# Side-chain replacements in a minibinder for UPF0316 protein CBO0591/CLC_0646

The target is UPF0316 protein CBO0591/CLC_0646 from Eubacteriales.

Target sequence: MLSYYAFIFFAKIMEVALMTIRTVLITRGEKLYGSIIGFIEVTIWLYVTSSVLSGIKDDPIRMVVYALGFTCGNYMGCVIEEKLAIGLLTINVITSESDGKRLAEILRDENVGVTMVDAEGKIEQKKMLIIHAKRKRREEIIRTIEGSDINAMISVNDIKTVYGGYGIRK

Starting binder sequence: KELEEEEKEKKEKKKAKKMFKAMKKLAKQIFEALEELDKIDDEPPGKDTKKKTAKIIIKIAIKIFKAFATMIKILA

Predicted complex (target, then binder):
Amino acid sequence: MLSYYAFIFFAKIMEVALMTIRTVLITRGEKLYGSIIGFIEVTIWLYVTSSVLSGIKDDPIRMVVYALGFTCGNYMGCVIEEKLAIGLLTINVITSESDGKRLAEILRDENVGVTMVDAEGKIEQKKMLIIHAKRKRREEIIRTIEGSDINAMISVNDIKTVYGGYGIRK
Amino acid sequence: KELEEEEKEKKEKKKAKKMFKAMKKLAKQIFEALEELDKIDDEPPGKDTKKKTAKIIIKIAIKIFKAFATMIKILA
């Protein structure tokens, strides 16, 4: 019983991880490799699902374990997808004029390219900081902004293409 | 009768421990591969970096499949 529950749980996690990898490869244009991994993914799925269905009347706990494995697999899949997603982000920060200048200096000291733009809010003049950074630096930069105790609005957008700019090439 | 059931449970726990160990090994292998990918992300973008990235992604998938095969063997 316990070994079958462990098998269903871990196999489902592995299947969902393969599904994430397949999706990443397909979106990157790797048609053949994505299809091959899809074959492996479906094979694992059939094995696990057959094991659950064959015992469902006598042991419905297999369904719960299957669902838990799927849930944990989705979480792990998100972690893997983040690590597999290579590229650049645009981080937009909207804050007060004085706080914006201070934050820009803090970020520039960490070798982060920052462009300041004058902005107008409902009540006061504001600064918009436009940051182009590698996706892997996102958490570092957000932690730096939050650690500065500056009240700011932060938004993040994915970049498909960029040409030029500080820290990109030279 | 009670001894027989206790022996069954001990055997099942041993199998589950082996599966857990296999998953720990897989997680370590995936983290190592992801570190390799991080190094490639530091390189200038190009045709070679795209191929290197795809190779690492395929390596991860192969290790997942091998871990699955190991689990089937443990279950048997």
């Amino acid at each position: 019983m316990l070994s079958y529950y462990a098998f269903i749980f871990f196999a489902k996690i592995m299947e969902v991880a393969l599904m994430t990898i397949r999706t990443v490869l397909i979106t990157r244009g790797e048609k053949l490799y994505g299809s091959i991994i899809g074959f492996i993914e479906v094979t694992i799925w059939l094995y696990v699902t057959s094991s659950v269905l064959s015992g469902i009347k006598d042991d419905p706990i297999r369904m719960v374990v299957y669902a838990l494995g799927f849930t944990c697999g989705n979480y792990m899949g998100c972690v893997i997808e983040e690590k597999l997603a290579i590229g650049l982000l645009t981080i937009n920060v909207i804050t007060s004029e004085s706080d914006g200048k201070r934050l820009a200096e803090i970020l520039r000291d960490e070798n982060v390219g920052v462009t300041m733009v004058d902005a107008e809010g409902k009540i006061e003049q504001k600064k918009m900081l436009i940051i182009h950074a590698k996706r892997k630096r996102r958490e570092e930069i957000i932690r730096t902004i939050e650690g500065s105790d500056i009240n700011a609005m932060i938004s993040v957008n994915d970049i498909k293409t960029v040409y030029g700019g500080y820290g990109i090439r030279k | 009768k009670e001894l027989e059931e206790e022996e069954k449970e001990k055997k099942e726990k041993k199998k589950a421990k082996k599966m857990f160990k296999a998953m720990k090994k897989l997680a370590k292998q995936i983290f190592e591969a992801l570190e390799e990918l991080d190094k490639i992300d530091d390189e200038p973008p190009g045709k070679d970096t795209k191929k290197k990235t795809a190779k690492i992604i395929i390596k991860i998938a192969i290790k997942i499949f091998k871990a699955f095969a190991t689990m089937i063997k443990i279950l048997a």

None of these binders has been made or assayed, so all structures and binding effects are predictions.

## A54I

A54I is predicted to bind more tightly than the starting design. In the binder's second helix, Ala54 only grazes target Glu30, whereas isoleucine rests against both Glu30 and Tyr33. The larger hydrophobic side chain probably covers surface that a methyl group leaves exposed. This variant becomes the current lead.

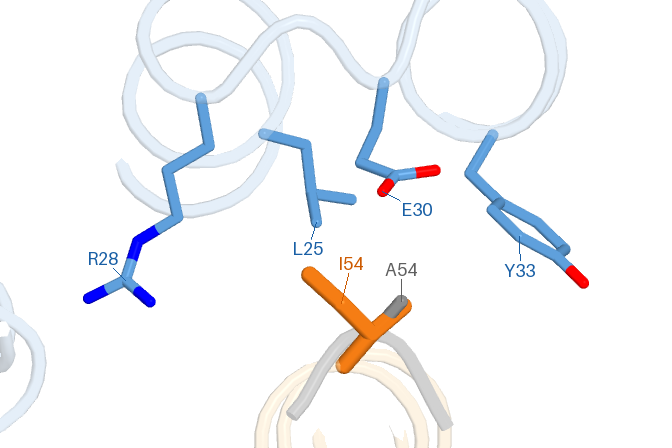
A54I (old side chain gray, new orange) with target Leu25, Arg28, Glu30 and Tyr33 (blue). In every panel, a dashed line is a polar contact in that particular model; the text counts only contacts that most of the models share.

## F20A/I58L/I72Q

F20A/I58L/I72Q ranks level with the current lead, which stays. In the first helix, Ala20 sits against target Phe10, which the bulkier phenylalanine only brushed. In the second, Leu58 keeps the contact with target Tyr33, and polar Gln72 still meets target Phe7 and Tyr47. Binder Met23 trades target Met14 for Met76.

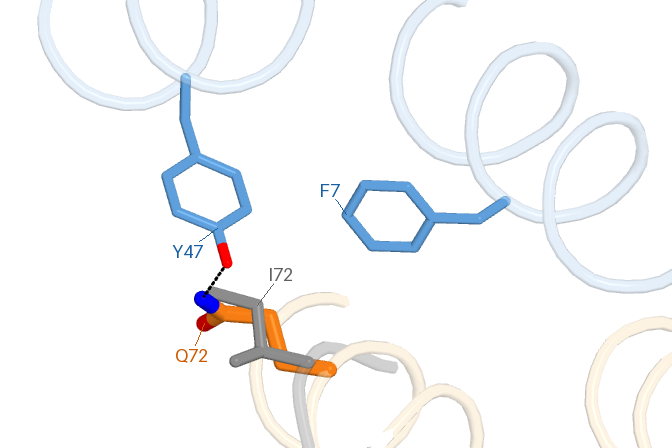
I72Q with target Phe7 and Tyr47.

## F20A/L37Q/K50E

F20A/L37Q/K50E ranks higher and becomes the current lead. Ala20 again meets target Phe10, while Gln37 in the first helix keeps target Leu84 but gives up Ile86. In the second helix, Lys50 lay near the like-charged target Arg28; glutamate forms a salt bridge with it. This charge pairing is a plausible source of the gain, though no variant isolates it.

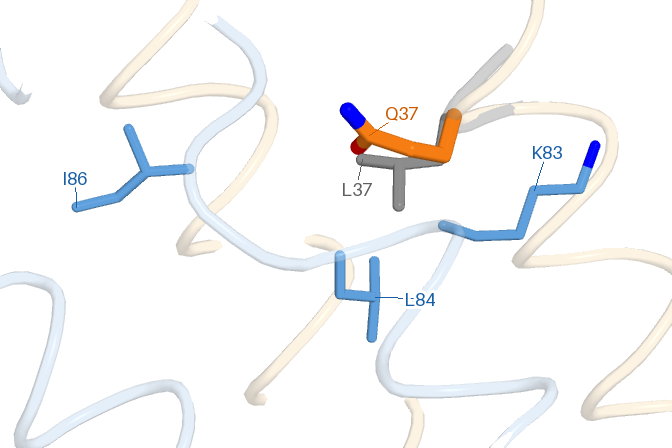
L37Q with target Lys83, Leu84 and Ile86.

## L3P/F65V/A67S

L3P/F65V/A67S is predicted to bind more tightly. Binder position 3 has no lasting target contact with either residue. In the second helix, Phe65 lay against target Ile40, whereas valine only skims Leu18 and Ile40; Ser67 meets target Met14 as alanine did. These contacts do not explain the improvement. All three replacements carry forward in the current lead.

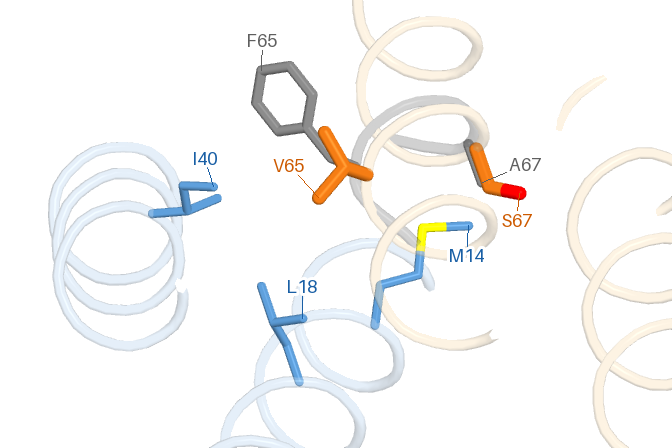
F65V and A67S with target Met14, Leu18 and Ile40.

## I40V/G46S/L75Q

I40V/G46S/L75Q leaves predicted binding about the same and is set aside. Binder positions 40, in the first helix, and 46, in the loop, remain off the interface. Near the end of the second helix, Leu75 touches target Ser3, Tyr4 and Phe7. Glutamine loses Tyr4 but hydrogen-bonds to Ser3, perhaps an even exchange.

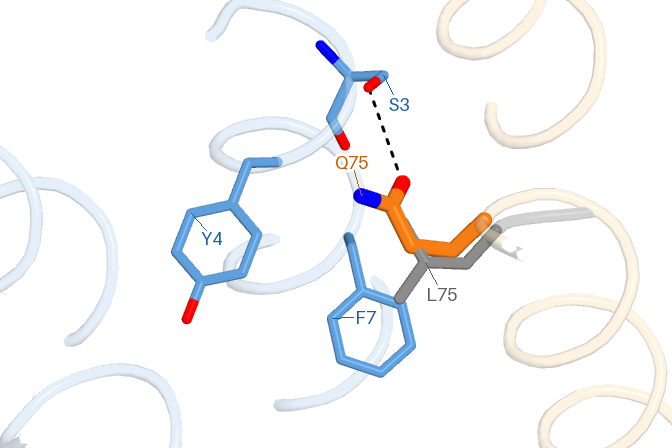
L75Q with target Ser3, Tyr4 and Phe7.

## I72L

I72L ranks alongside the current lead, so isoleucine stays. Binder Ile72 touches target Phe7, and leucine reaches Tyr47 as well. Either hydrophobic isomer appears to suit this aromatic patch, and the extra contact brings no evident advantage.

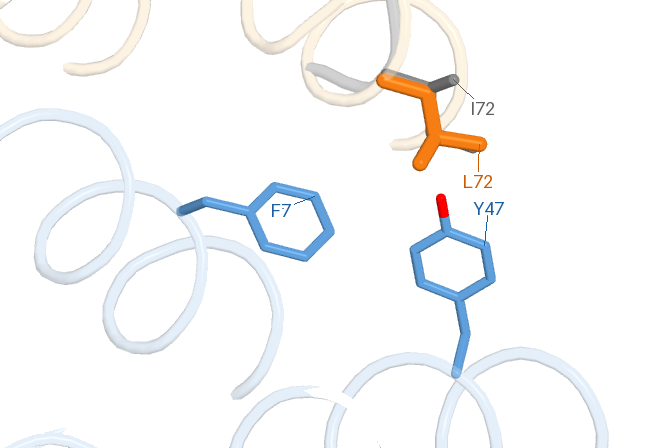
I72L with target Phe7 and Tyr47.

## E12W

E12W is predicted to bind more weakly and is dropped. Glu12, in the binder's first helix, touches target Met1 and hydrogen-bonds to both the backbone and side chain of Ser3. Tryptophan merely leans on Ser3. It cannot accept hydrogen bonds as a carboxylate does, which probably accounts for the loss.

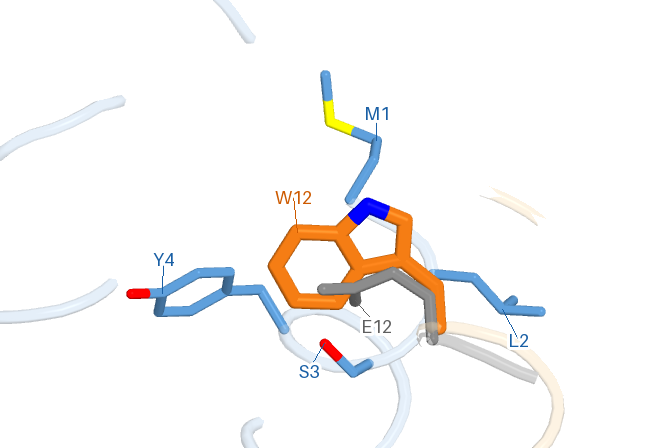
E12W with target Met1, Leu2, Ser3 and Tyr4.

## L75Q

L75Q alone makes no appreciable difference to the ranking. Binder Gln75 hydrogen-bonds to target Ser3 and this time retains Tyr4 along with Phe7. A site with both polar and aromatic neighbors seems to accept either side chain. The current lead keeps leucine.

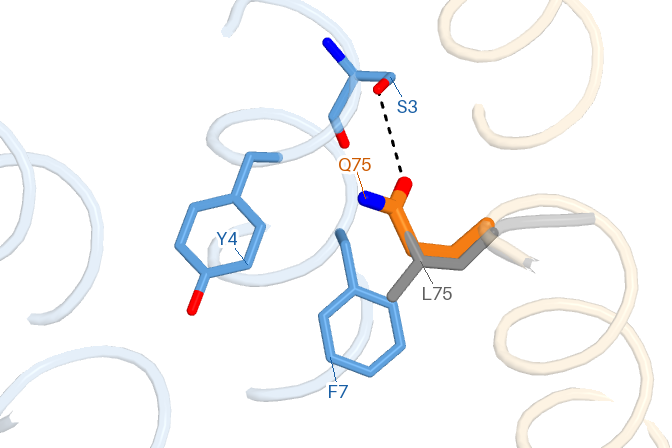
L75Q with target Ser3, Tyr4 and Phe7.

## E2H/I72L/L75Q

With E2H/I72L/L75Q, predicted binding is essentially unchanged, and the current lead stands. Binder position 2 stays clear of the target. Leu72 gains target Tyr47 while binder Phe68 loses it, and Gln75 retains only target Phe7. The hydrogen bond to Ser3 is thus not a dependable feature of glutamine here.

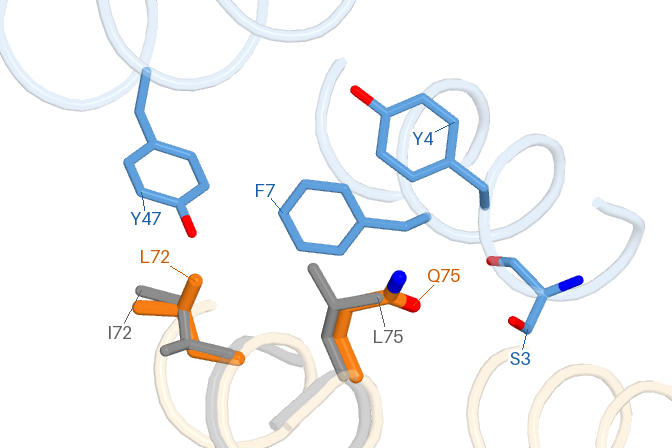
L75Q and I72L with target Ser3, Tyr4, Phe7 and Tyr47.

## A16N/D41P/I58V

A16N/D41P/I58V ranks lower and is discarded. Asn16 touches target Leu2 as alanine did, but brings a polar amide to a hydrophobic partner. Asp41 loosely approaches target Lys83, Lys134 and Lys136; proline removes its complementary charge, only grazes Lys134 and may disturb the end of the first helix. The shorter Val58 keeps target Tyr33 but loses Leu25. Any of these could contribute.

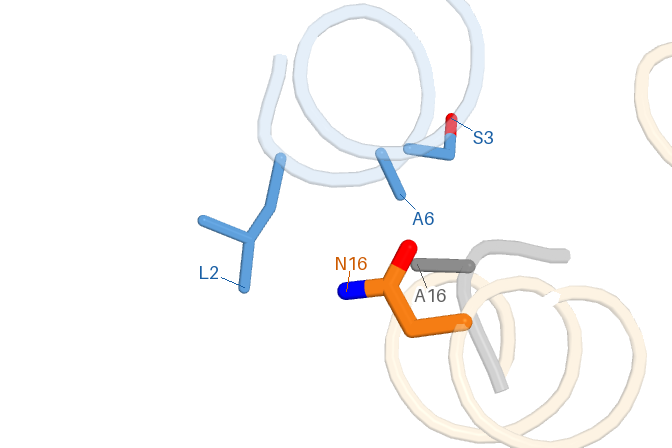
A16N with target Leu2, Ser3 and Ala6.

## D38W/I57L/M71V

For D38W/I57L/M71V, the prediction is weaker binding, so the current lead remains. Trp38, in the first helix, contacts target Lys136 but gives up aspartate's salt bridge to Lys83. Leu57 preserves isoleucine's contacts with target Ile21, Val24, Leu25 and Leu84. Val71 keeps target Phe7 and Met14 but lacks methionine's reach to Phe10. The changes at 38 and 71 are the likelier causes, although neither is tried alone.

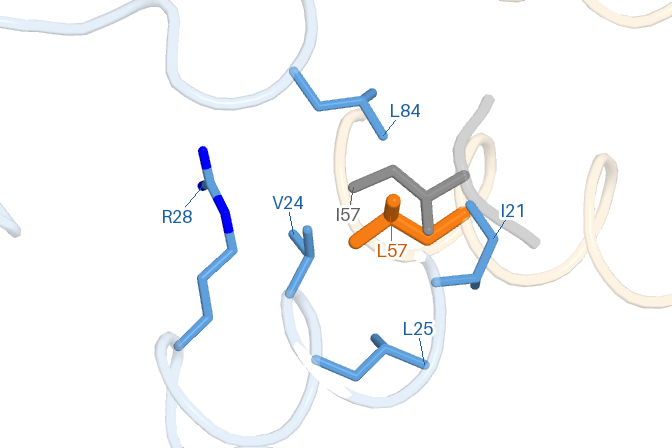
I57L with target Ile21, Val24, Leu25, Arg28 and Leu84.

## I58L

I58L ranks about equal to the current lead and is not adopted. At binder position 58, both isomers contact target Leu25 and Tyr33. Valine fell short of Leu25, so length may matter more here than branching.

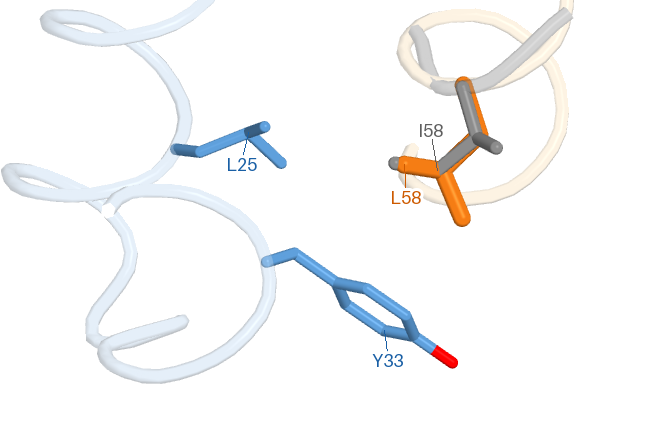
I58L with target Leu25 and Tyr33.

## E43R/E50K/I60N

E43R/E50K/I60N is predicted to bind far more weakly and is rejected. In the loop, Arg43 brings a positive charge close to target Lys134, where glutamate had no lasting contact. Lys50 forfeits the salt bridge to target Arg28, and polar Asn60 scarcely reaches target Ile21, against which isoleucine sat. Binder Ile57 also loses target Ile21 and Val24, and binder Ile58 loses target Leu25. Mismatched charges and a loosened hydrophobic patch may both contribute.

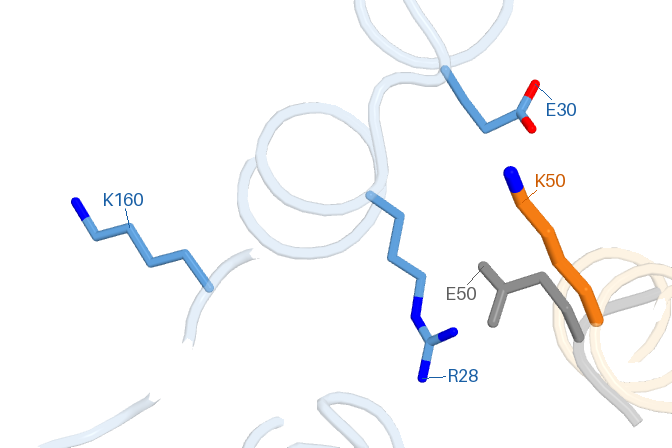
E50K with target Arg28, Glu30 and Lys160.

## K13A

K13A has little effect on predicted binding, and lysine is retained. Either residue at this first-helix position only brushes target Leu2, suggesting that the long charged side chain adds little to the interface.

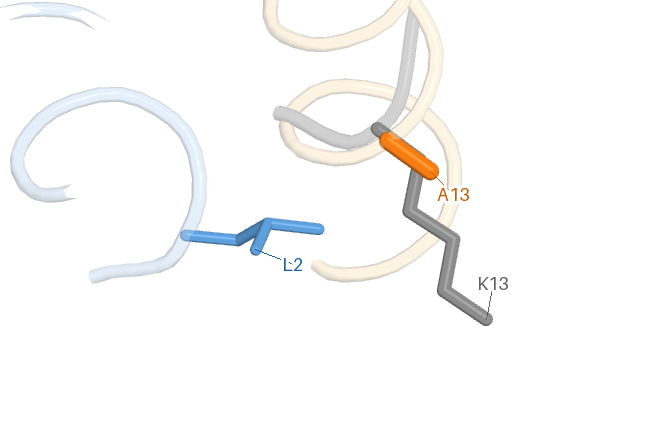
K13A with target Leu2.

## A27I

A27I ranks on a par with the current lead, which keeps alanine. In the first helix, isoleucine turns a glancing contact with target Met76 into a firmer one. The same replacement helped at binder position 54, so the value of added hydrophobic bulk appears to depend on the site.

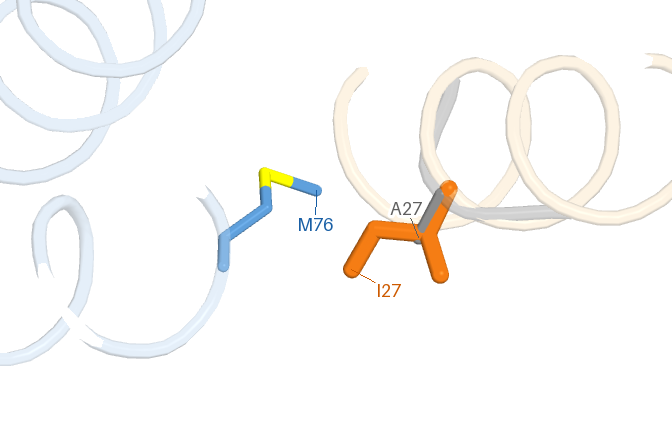
A27I with target Met76.

## P44W/P45W/I72A

P44W/P45W/I72A ranks lower and is not carried forward. In the binder's loop, Trp44 reaches target Ile168, where proline had no stable partner. Trp45 meets target Leu88 and Val162 in place of proline's partners, Lys134 and Ile168. Ala72 nearly loses target Phe7, which isoleucine, leucine and glutamine all reach. The new aromatic contacts may not offset that loss or the removal of loop-stiffening prolines.

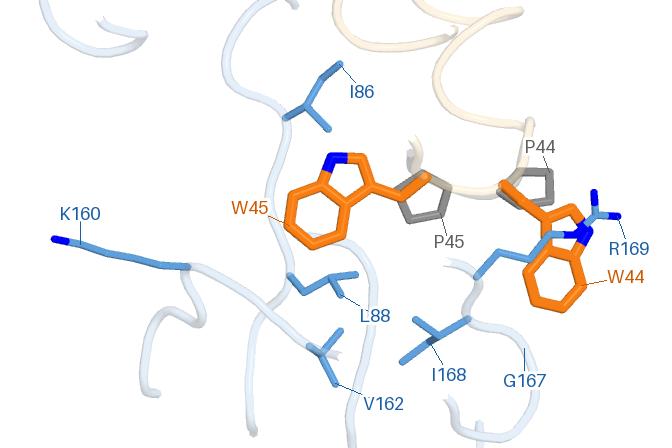
P45W and P44W with target Ile86, Leu88, Lys160, Val162, Gly167, Ile168 and Arg169.

## A20Q/M23F/P44E

A20Q/M23F/P44E is predicted to bind about as tightly as the current lead and does not displace it. Gln20 keeps alanine's contact with target Phe10. Phe23 retains target Phe10, Ile13 and Met76 but loses methionine's contact with Met14. In the loop, Glu44 adds a salt bridge to target Arg169. The effects may be small or may cancel.

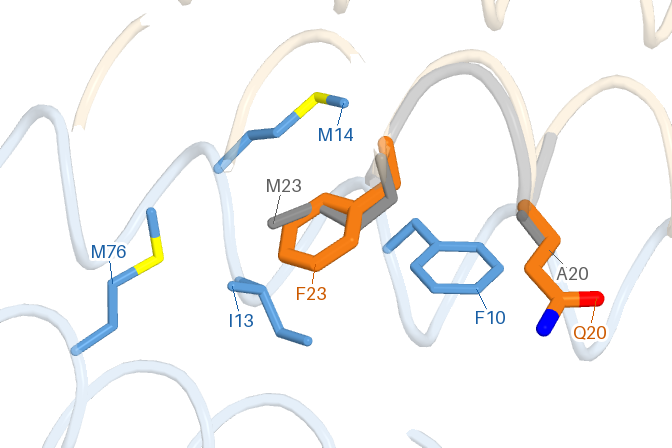
M23F and A20Q with target Phe10, Ile13, Met14 and Met76.

## The final design

The best design carries L3P/F20A/L37Q/K50E/A54I/F65V/A67S. It ranks far higher than the starting binder, and its interface is predicted with confidence.

Final binder sequence: KEPEEEEKEKKEKKKAKKMAKAMKKLAKQIFEALEEQDKIDDEPPGKDTEKKTIKIIIKIAIKIVKSFATMIKILA

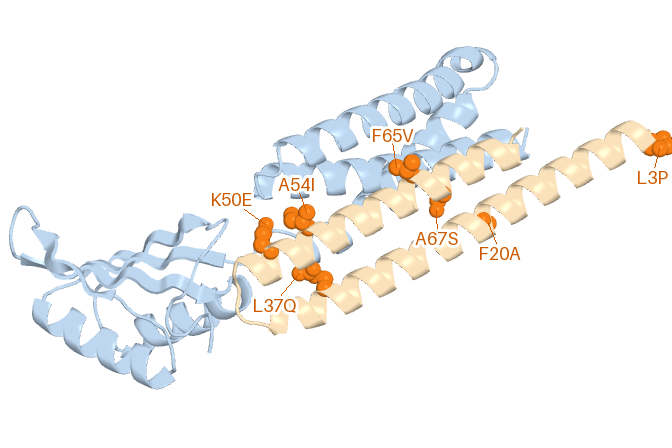
The final complex, with the target pale blue, the binder pale orange and side chains that differ from the start as orange spheres.

## What this target wants from a binder

The predictions favor a broad hydrophobic face across both binder helices. Binder Met19, Met23, Phe68 and Met71 cover the target surface around Phe7, Phe10 and Met14. Binder Ile57, Ile58, Ile60 and Ile64 line the target stretch from Met14 to Tyr33, while Ile30 and Leu34 meet target Ile80. Binder position 54 favors isoleucine over alanine beside target Glu30 and Tyr33.

Around this face, the predictions favor acidic side chains: binder Glu12 hydrogen-bonds to target Ser3, and binder Asp38, Asp42 and Glu50 pair with target Lys83, Lys136 and Arg28, respectively. Of these, only Glu12 is probed by a single replacement.

Binder positions 13, 27, 58, 72 and 75 tolerate some variation, and extra contacts at 27, 72 and 75 bring no predicted gain. The predictions argue against tryptophan at 12. More tentatively, because the replacements come in groups, they disfavor removing the acids at 38 and 50, placing a polar residue at 60, shortening the side chains at 58, 71 or 72, and exchanging the loop prolines for tryptophans.